Scientist: A tyrosine on one of the target's strands meets several side chains of the starting binder, a 64-residue minibinder. The target is a DUF3037 domain-containing protein from Spirosoma.

Target sequence: MSSNYAGIQHILDDLDKNSFISQYDVLKYEHTTVKFQLRLQIKFIDQSVLFTNEYIGSTIRKYAFHWQQFDNQSIIRWDNAPHFPKLSSFPHHKHDYRQALEIVTDSVDISLVEVLTYIHNQLTNL

Starting binder: QRRTNREFMASEEFQKAVNIARAALAESGGVLSDEGYNKLKARLRRKFPDLTGAEFALVLARVQ

A model of the two together, with the target as the first chain:
Amino acid sequence: MSSNYAGIQHILDDLDKNSFISQYDVLKYEHTTVKFQLRLQIKFIDQSVLFTNEYIGSTIRKYAFHWQQFDNQSIIRWDNAPHFPKLSSFPHHKHDYRQALEIVTDSVDISLVEVLTYIHNQLTNL
Amino acid sequence: QRRTNREFMASEEFQKAVNIARAALAESGGVLSDEGYNKLKARLRRKFPDLTGAEFALVLARVQ
Repeated sequence: MSSNYAGIQHILDDLDKNSFISQYDVLKYEHTTVKFQLRLQIKFIDQSVLFTNEYIGSTIRKYAFHWQQFDNQSIIRWDNAPHFPKLSSFPHHKHDYRQALEIVTDSVDISLVEVLTYIHNQLTNL
Repeated sequence: QRRTNREFMASEEFQKAVNIARAALAESGGVLSDEGYNKLKARLRRKFPDLTGAEFALVLARVQ
């Protein structure tokens, strides 16, 4: 629970254990006394891709998780950029692109593990 | 198939990459800008062509 700032080796070990992940790469990694930043590209067994960007400073966590198809069509984006102040979960929100029009809804302060769990369930439940 | 992260971290390639990265960080005062990050990665990839971004992150974790 308190390991949201787990070292990169632990994060990569966890990714390696996921059979629904076909490959991944680290696009950016920085862990200093004042900040943590991690950008990943994770490809799944259905060829869809998750792009992640997490920043953790002393008082704030910023994130964007963007799940898209092989052909770059967006599926779902989770982020906490403060663009939707009317949502009860502000600044956290979810963009759902699977419908004819984009739908923005409430979301939680979501972790990488929770996003990966959601995607795993989607891939197995089709 | 590709080498595992554990195999990489046990390799001579890892230790050599760590030594290079440690020297580079010492010269920059222990902090890498976005430009410095990409420049070091490119430098290591010229010496170690199969180095992945994940492997580079493991090298940086050892020296940070």

What surrounds that tyrosine?

Colleague: It is the target's Y29, in a stretch carrying D25, K28 and E30, near helical I8, Q9 and L12. Structures and effects here all come from computer prediction, not measurement. Each candidate edits the reference, the best binder so far.

Scientist: Are L to R at position 32 and Y to L at position 37 likely to strengthen binding?

Colleague: No, they probably weaken it greatly. The binder's Y37, in helix 3, packs against target K28 and Y29 and hydrogen-bonds to the Y29 backbone. Leucine only grazes target E30, while arginine loses the loop's faint touch on E30. Either edit could be responsible.

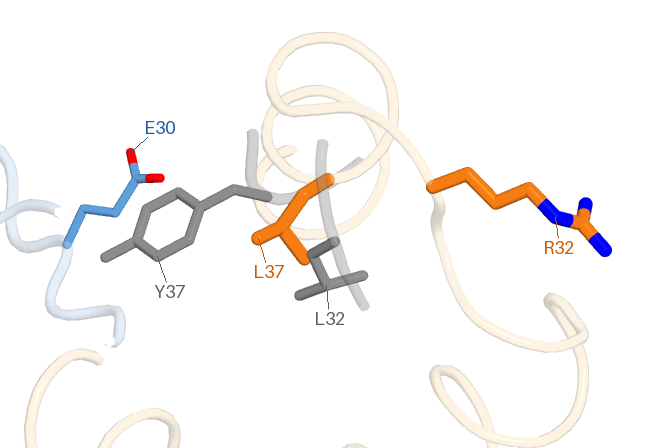
Y to L at position 37 and L to R at position 32 near target E30, with old side chains gray, new ones orange and target residues blue. Here and below, any dashes link polar atoms that lie close in one sampled model; the text counts only contacts that most of the models share.

Scientist: Is the candidate with Y to H at position 37 and L to I at position 58 worse at binding than the reference?

Colleague: Yes, it is predicted to be far worse, with no reliable placement on the target. The binder's L58, in helix 4, normally rests against target Q9 and L12. Isoleucine branches differently and histidine has less reach than tyrosine, so both could disturb the fit.

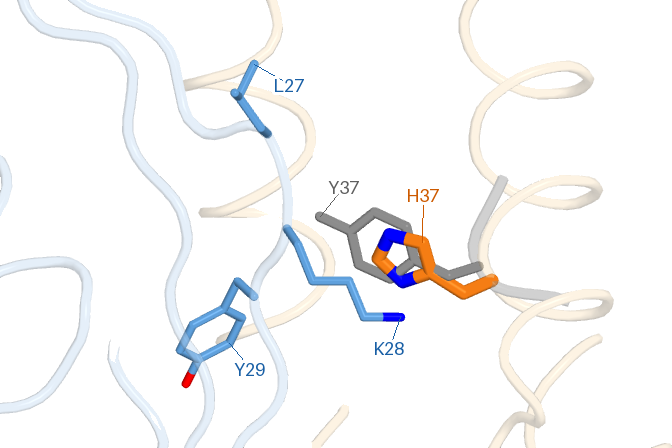
Y to H at position 37, overlaid on the reference pose beside target K28 and Y29.

Scientist: What happens to binding with G to D at position 30 and A to D at position 61?

Colleague: It likely goes up, and this becomes the reference. Alanine in helix 4 only packed against target Y29; aspartate also hydrogen-bonds to it and reaches target I8. The binder's D34 gains a salt bridge to target R39. Loop position 30 makes no lasting contact either way, which points toward position 61, though neither edit is tested alone.

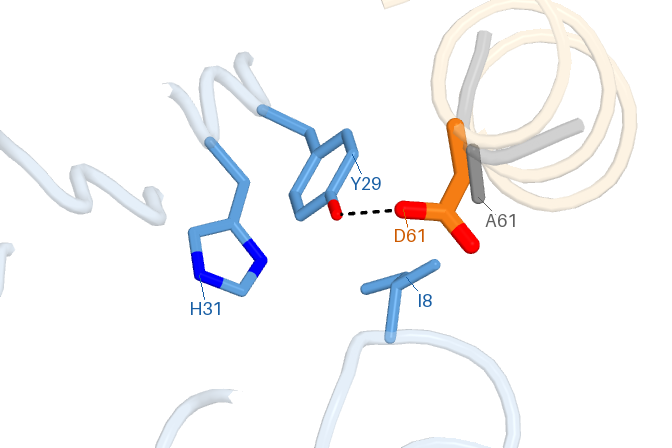
A to D at position 61, with target I8, Y29 and H31.

Scientist: Does M to S at position 9 make this a weaker binder?

Colleague: No, predicted binding is essentially unchanged, so the reference stays. Methionine in helix 1 lies against target Q9, which serine hardly reaches, while the binder's A54 gains packing on target L12. The methionine contact seems dispensable.

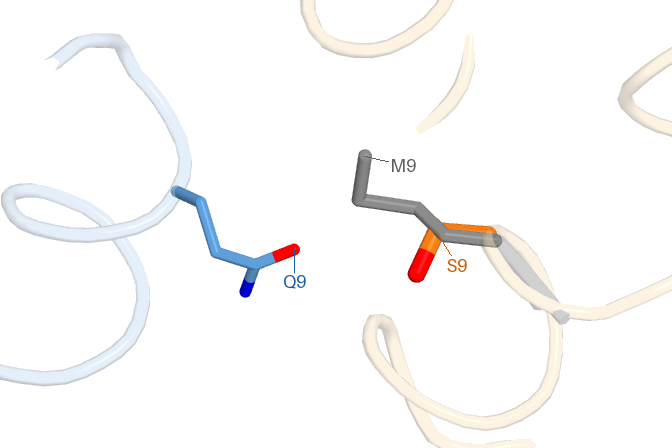
M to S at position 9, beside target Q9.

Scientist: Does L to D at position 58 give a weaker or stronger partner?

Colleague: Much weaker, the prediction suggests, and the pose becomes uncertain. Replacing leucine against target Q9 and L12 would put a charge on a partly greasy surface, probably at a cost in lost water contacts.

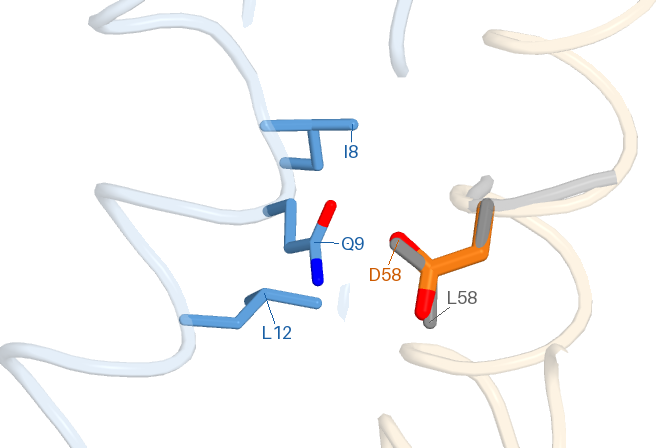
L to D at position 58, overlaid on the reference pose near target I8, Q9 and L12.

Scientist: Are S to E at position 33 and L to V at position 60 likely to help binding?

Colleague: No, they probably hurt it badly. Old and new side chains alike just brush the target, at K28 for loop position 33 and Y29 for position 60 in helix 4. The contacts don't explain the drop.

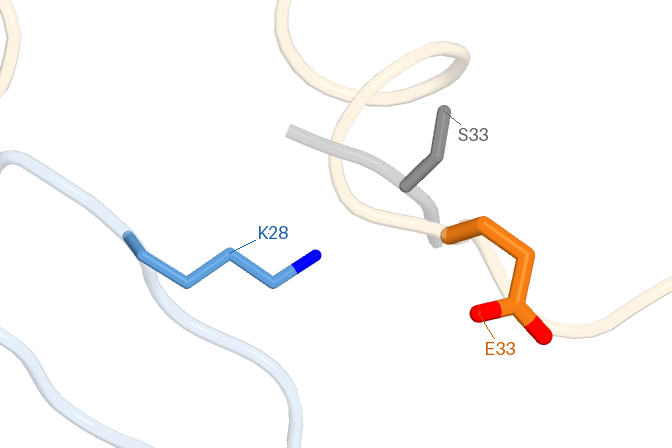
S to E at position 33, beside target K28.

Scientist: Is Y to Q at position 37 worse for binding than the reference?

Colleague: Yes, it is predicted to be worse. Glutamine skims target Y29 and E30, losing the ring's packing and the backbone hydrogen bond. The binder's D34 also loses target R39 and sits near the like-charged E30. Tyrosine may therefore help position its neighbor.

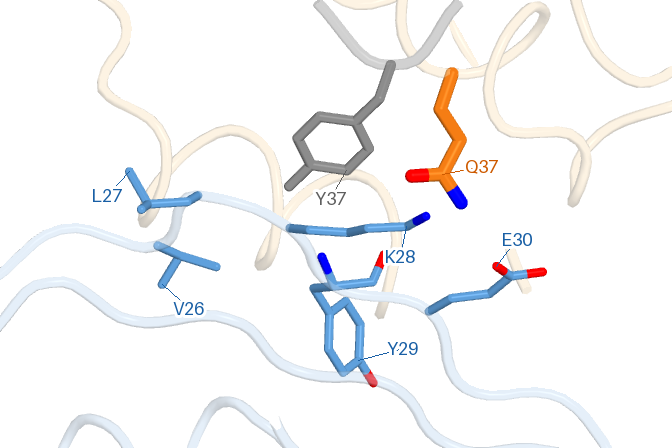
Y to Q at position 37, along target V26 to E30.

Scientist: What does L to F at position 58 do to binding?

Colleague: It likely falls sharply, with no dependable pose. Phenylalanine is hydrophobic like leucine, but its rigid ring may not fit against target Q9 and L12. Shape seems to matter as well as greasiness.

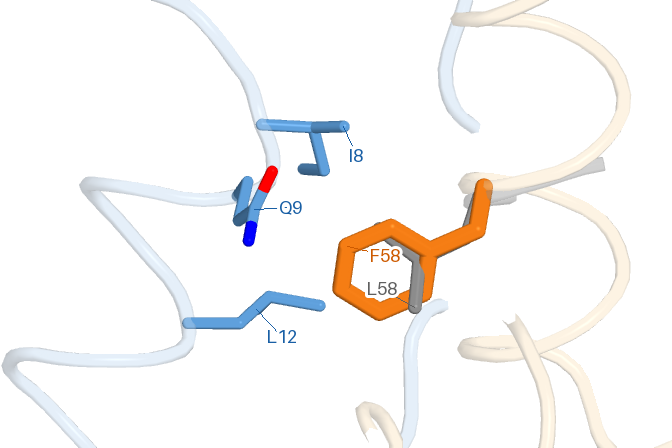
L to F at position 58, with target I8, Q9 and L12.

Scientist: Does A to L at position 54 weaken the binder?

Colleague: Yes, greatly, in a prediction that leaves its placement unresolved. This helix 4 alanine lightly touches target L12, Y24, D25 and V26. With so many close neighbors, leucine probably lacks room.

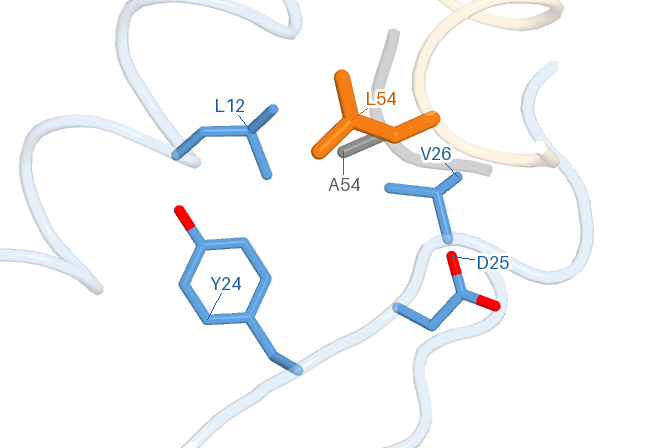
A to L at position 54, among target L12, Y24, D25 and V26.

Scientist: Is the candidate with D to K at position 34 a weaker or stronger partner?

Colleague: Far weaker, as modelled. Aspartate in helix 3 forms salt bridges with target K28 and R39. Lysine, presumably repelled by them, holds no stable contact, and the binder's Y37 stops packing on target Y29.

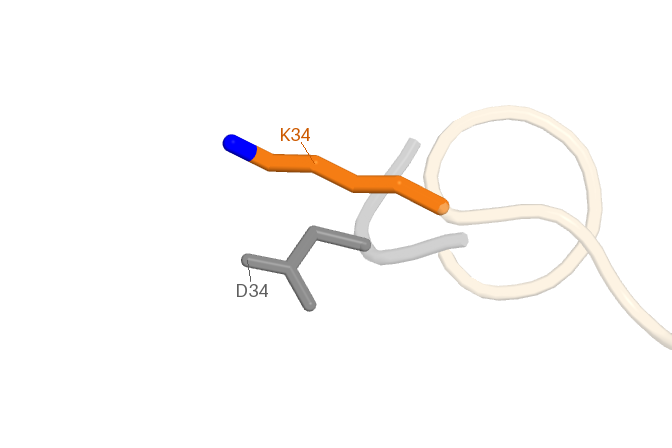
D to K at position 34, with the old binder overlaid on the new pose and no target residue close enough to draw.

Scientist: Is N to L at position 5 likely to strengthen binding?

Colleague: Yes, likely, and it is carried forward. Asparagine in helix 1 hydrogen-bonds to target D16 and Y24; leucine packs against target L12 instead. The binder's L32 also gains a backbone hydrogen bond to target E30. Covering a hydrophobic side chain may be worth more than polar bonds that water can replace.

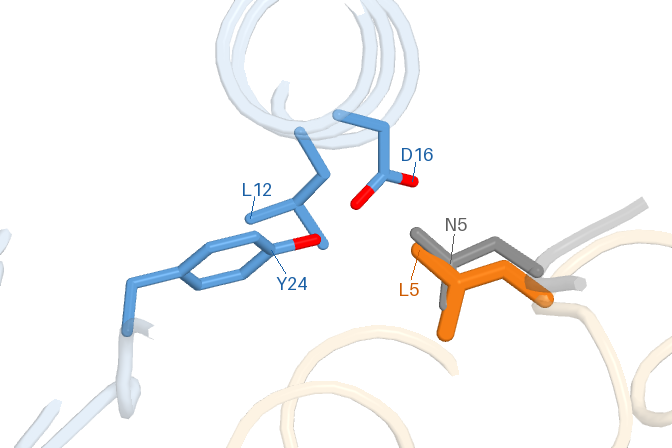
N to L at position 5, with target L12, D16 and Y24.

Scientist: Does the candidate with G to N at position 53 bind worse than the reference?

Colleague: Yes, far worse by prediction. Glycine in helix 4 hydrogen-bonds to target D25 through the backbone. Asparagine bonds to and packs on D25, and binder L32 and Q64 gain packing on target E30 and T32, but binder L58 loses target L12. The added side chain may shift the helix off its seat.

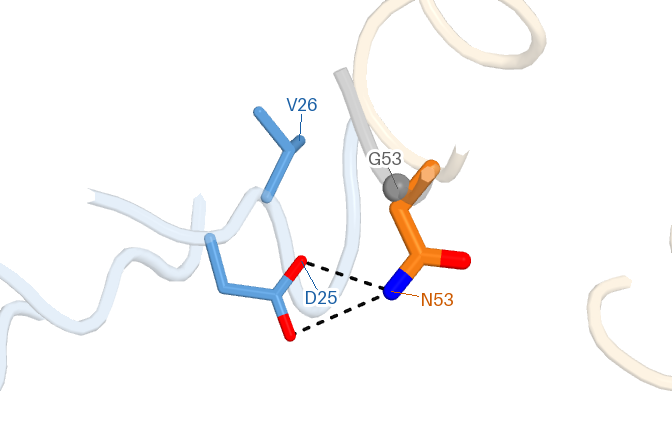
G to N at position 53, beside target D25 and V26.

Scientist: What happens to binding with D to L at position 34?

Colleague: It likely drops steeply, and no clear pose emerges. Leucine cannot form salt bridges with target K28 and R39. Removing the negative charge appears costly, just as reversing it does.

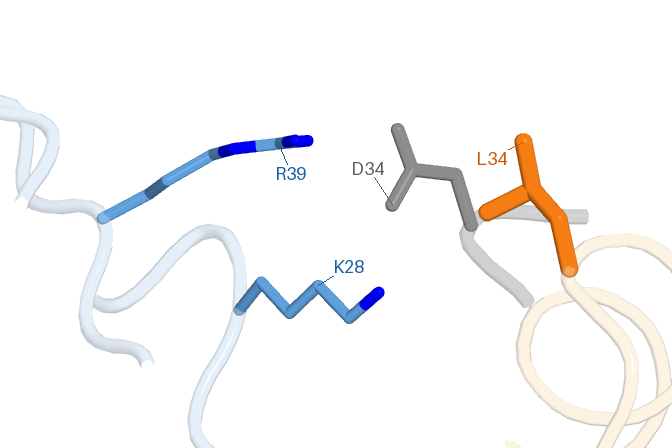
D to L at position 34, overlaid on the reference pose near target K28 and R39.

Scientist: Do Y to M at position 37 and Q to R at position 64 make a weaker binder?

Colleague: Yes, a much weaker one is predicted, without a trustworthy pose. Methionine lacks tyrosine's ring and hydroxyl, and the terminal glutamine being replaced hydrogen-bonds to the backbone of target H31. Their separate effects are unknown.

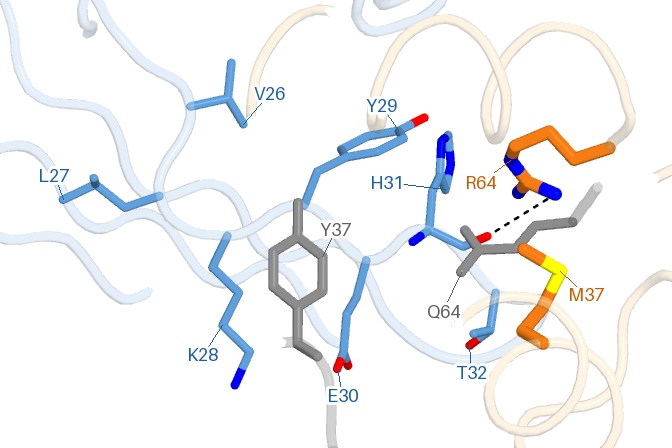
Q to R at position 64 and Y to M at position 37, along target V26 to T32.

Scientist: Does L to D at position 32 yield a weaker or stronger partner?

Colleague: Stronger, the prediction suggests, making it the new reference. Leucine in this loop makes backbone hydrogen bonds with target K28 and E30. Aspartate keeps the K28 bond and adds a salt bridge to target K35, which apparently outweighs losing the E30 bond and sitting near its negative charge.

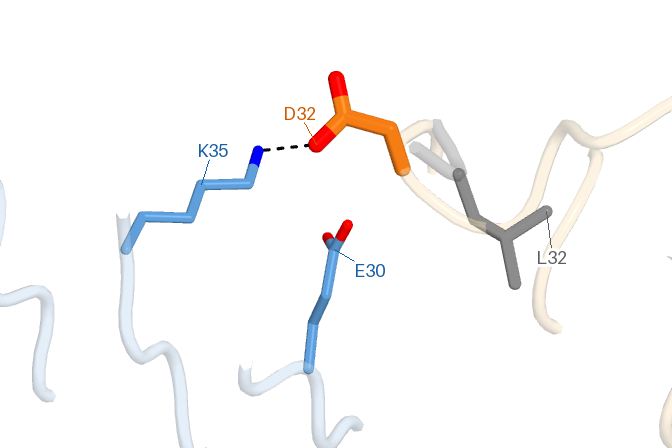
L to D at position 32, with target E30 and K35.

Scientist: Are R to L at position 6 and A to M at position 57 likely to improve binding?

Colleague: No, they probably weaken it severely, leaving the pose in doubt. The binder's R6, in helix 1, has no regular target contact, whereas its A57, in helix 4, nestles against target V26 and Y29. Crowding by methionine is plausible but not isolated.

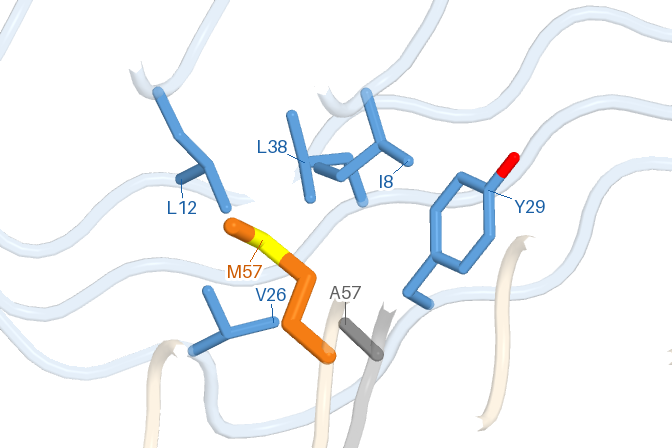
A to M at position 57, overlaid on the reference pose near target L12, V26 and Y29.

Scientist: Is the candidate with Y to D at position 37 and A to I at position 54 a worse binder than the reference?

Colleague: Yes, it is computed to be far worse, with no settled placement. Aspartate removes the ring from target K28 and Y29, and isoleucine adds bulk near target L12 and V26. Either might suffice.

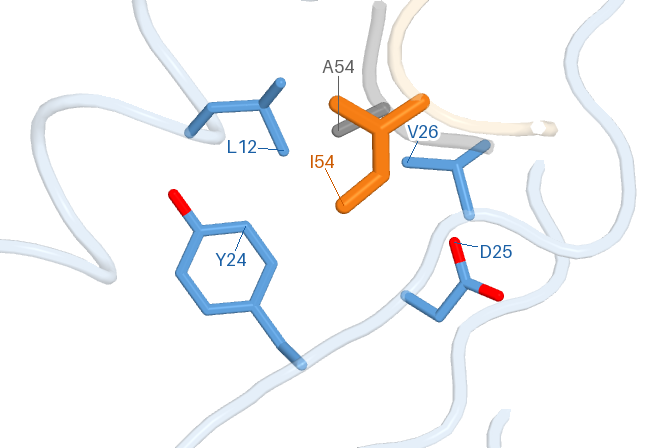
A to I at position 54, among target L12, Y24, D25 and V26.

Scientist: How does binding respond to Y to I at position 37 and Q to H at position 64?

Colleague: It likely goes far down, and the pose is unreliable. Isoleucine cannot supply tyrosine's hydroxyl to the target's Y29 backbone, and histidine may not preserve the bond to target H31. Position 64 is never edited alone, so its share is unclear.

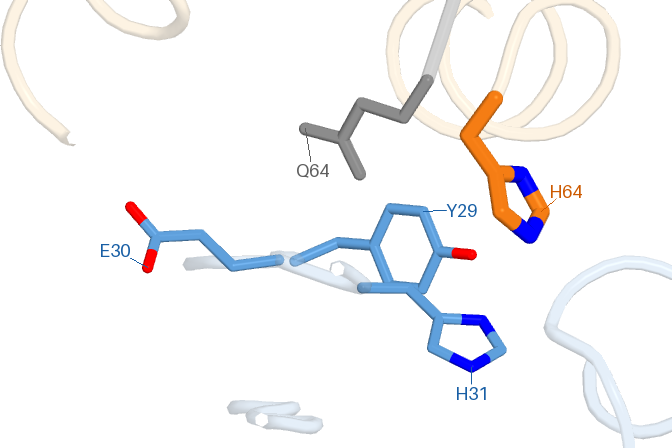
Q to H at position 64, near target Y29, E30 and H31.

Scientist: Which design comes out best?

Colleague: The one carrying N to L at position 5, G to D at position 30, L to D at position 32 and A to D at position 61. It is predicted to bind far better than the start, with a confidently modelled interface.

Final binder: QRRTLREFMASEEFQKAVNIARAALAESGDVDSDEGYNKLKARLRRKFPDLTGAEFALVLDRVQ

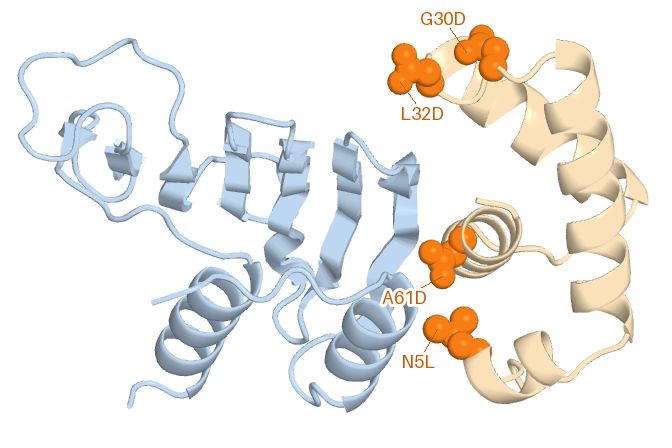
The final complex, with the target pale blue, the binder pale orange and side chains that differ from the start as orange spheres.

Scientist: So what does this target want from a binder?

Colleague: The predictions favor surrounding target Y29 with tyrosine at binder position 37 and, less certainly, aspartate at 61. They favor aspartates at 32 and 34, facing target K35, K28 and R39, and leucines at 5 and 58 against target L12. Helix 4 seems to need small residues where it lies close: glycine at 53, alanine at 54 and probably at 57. Position 9 tolerates serine. The predictions argue against replacing the tyrosine, removing or reversing the charge at 34, putting a charge or ring at 58, and adding bulk at 53 or 54.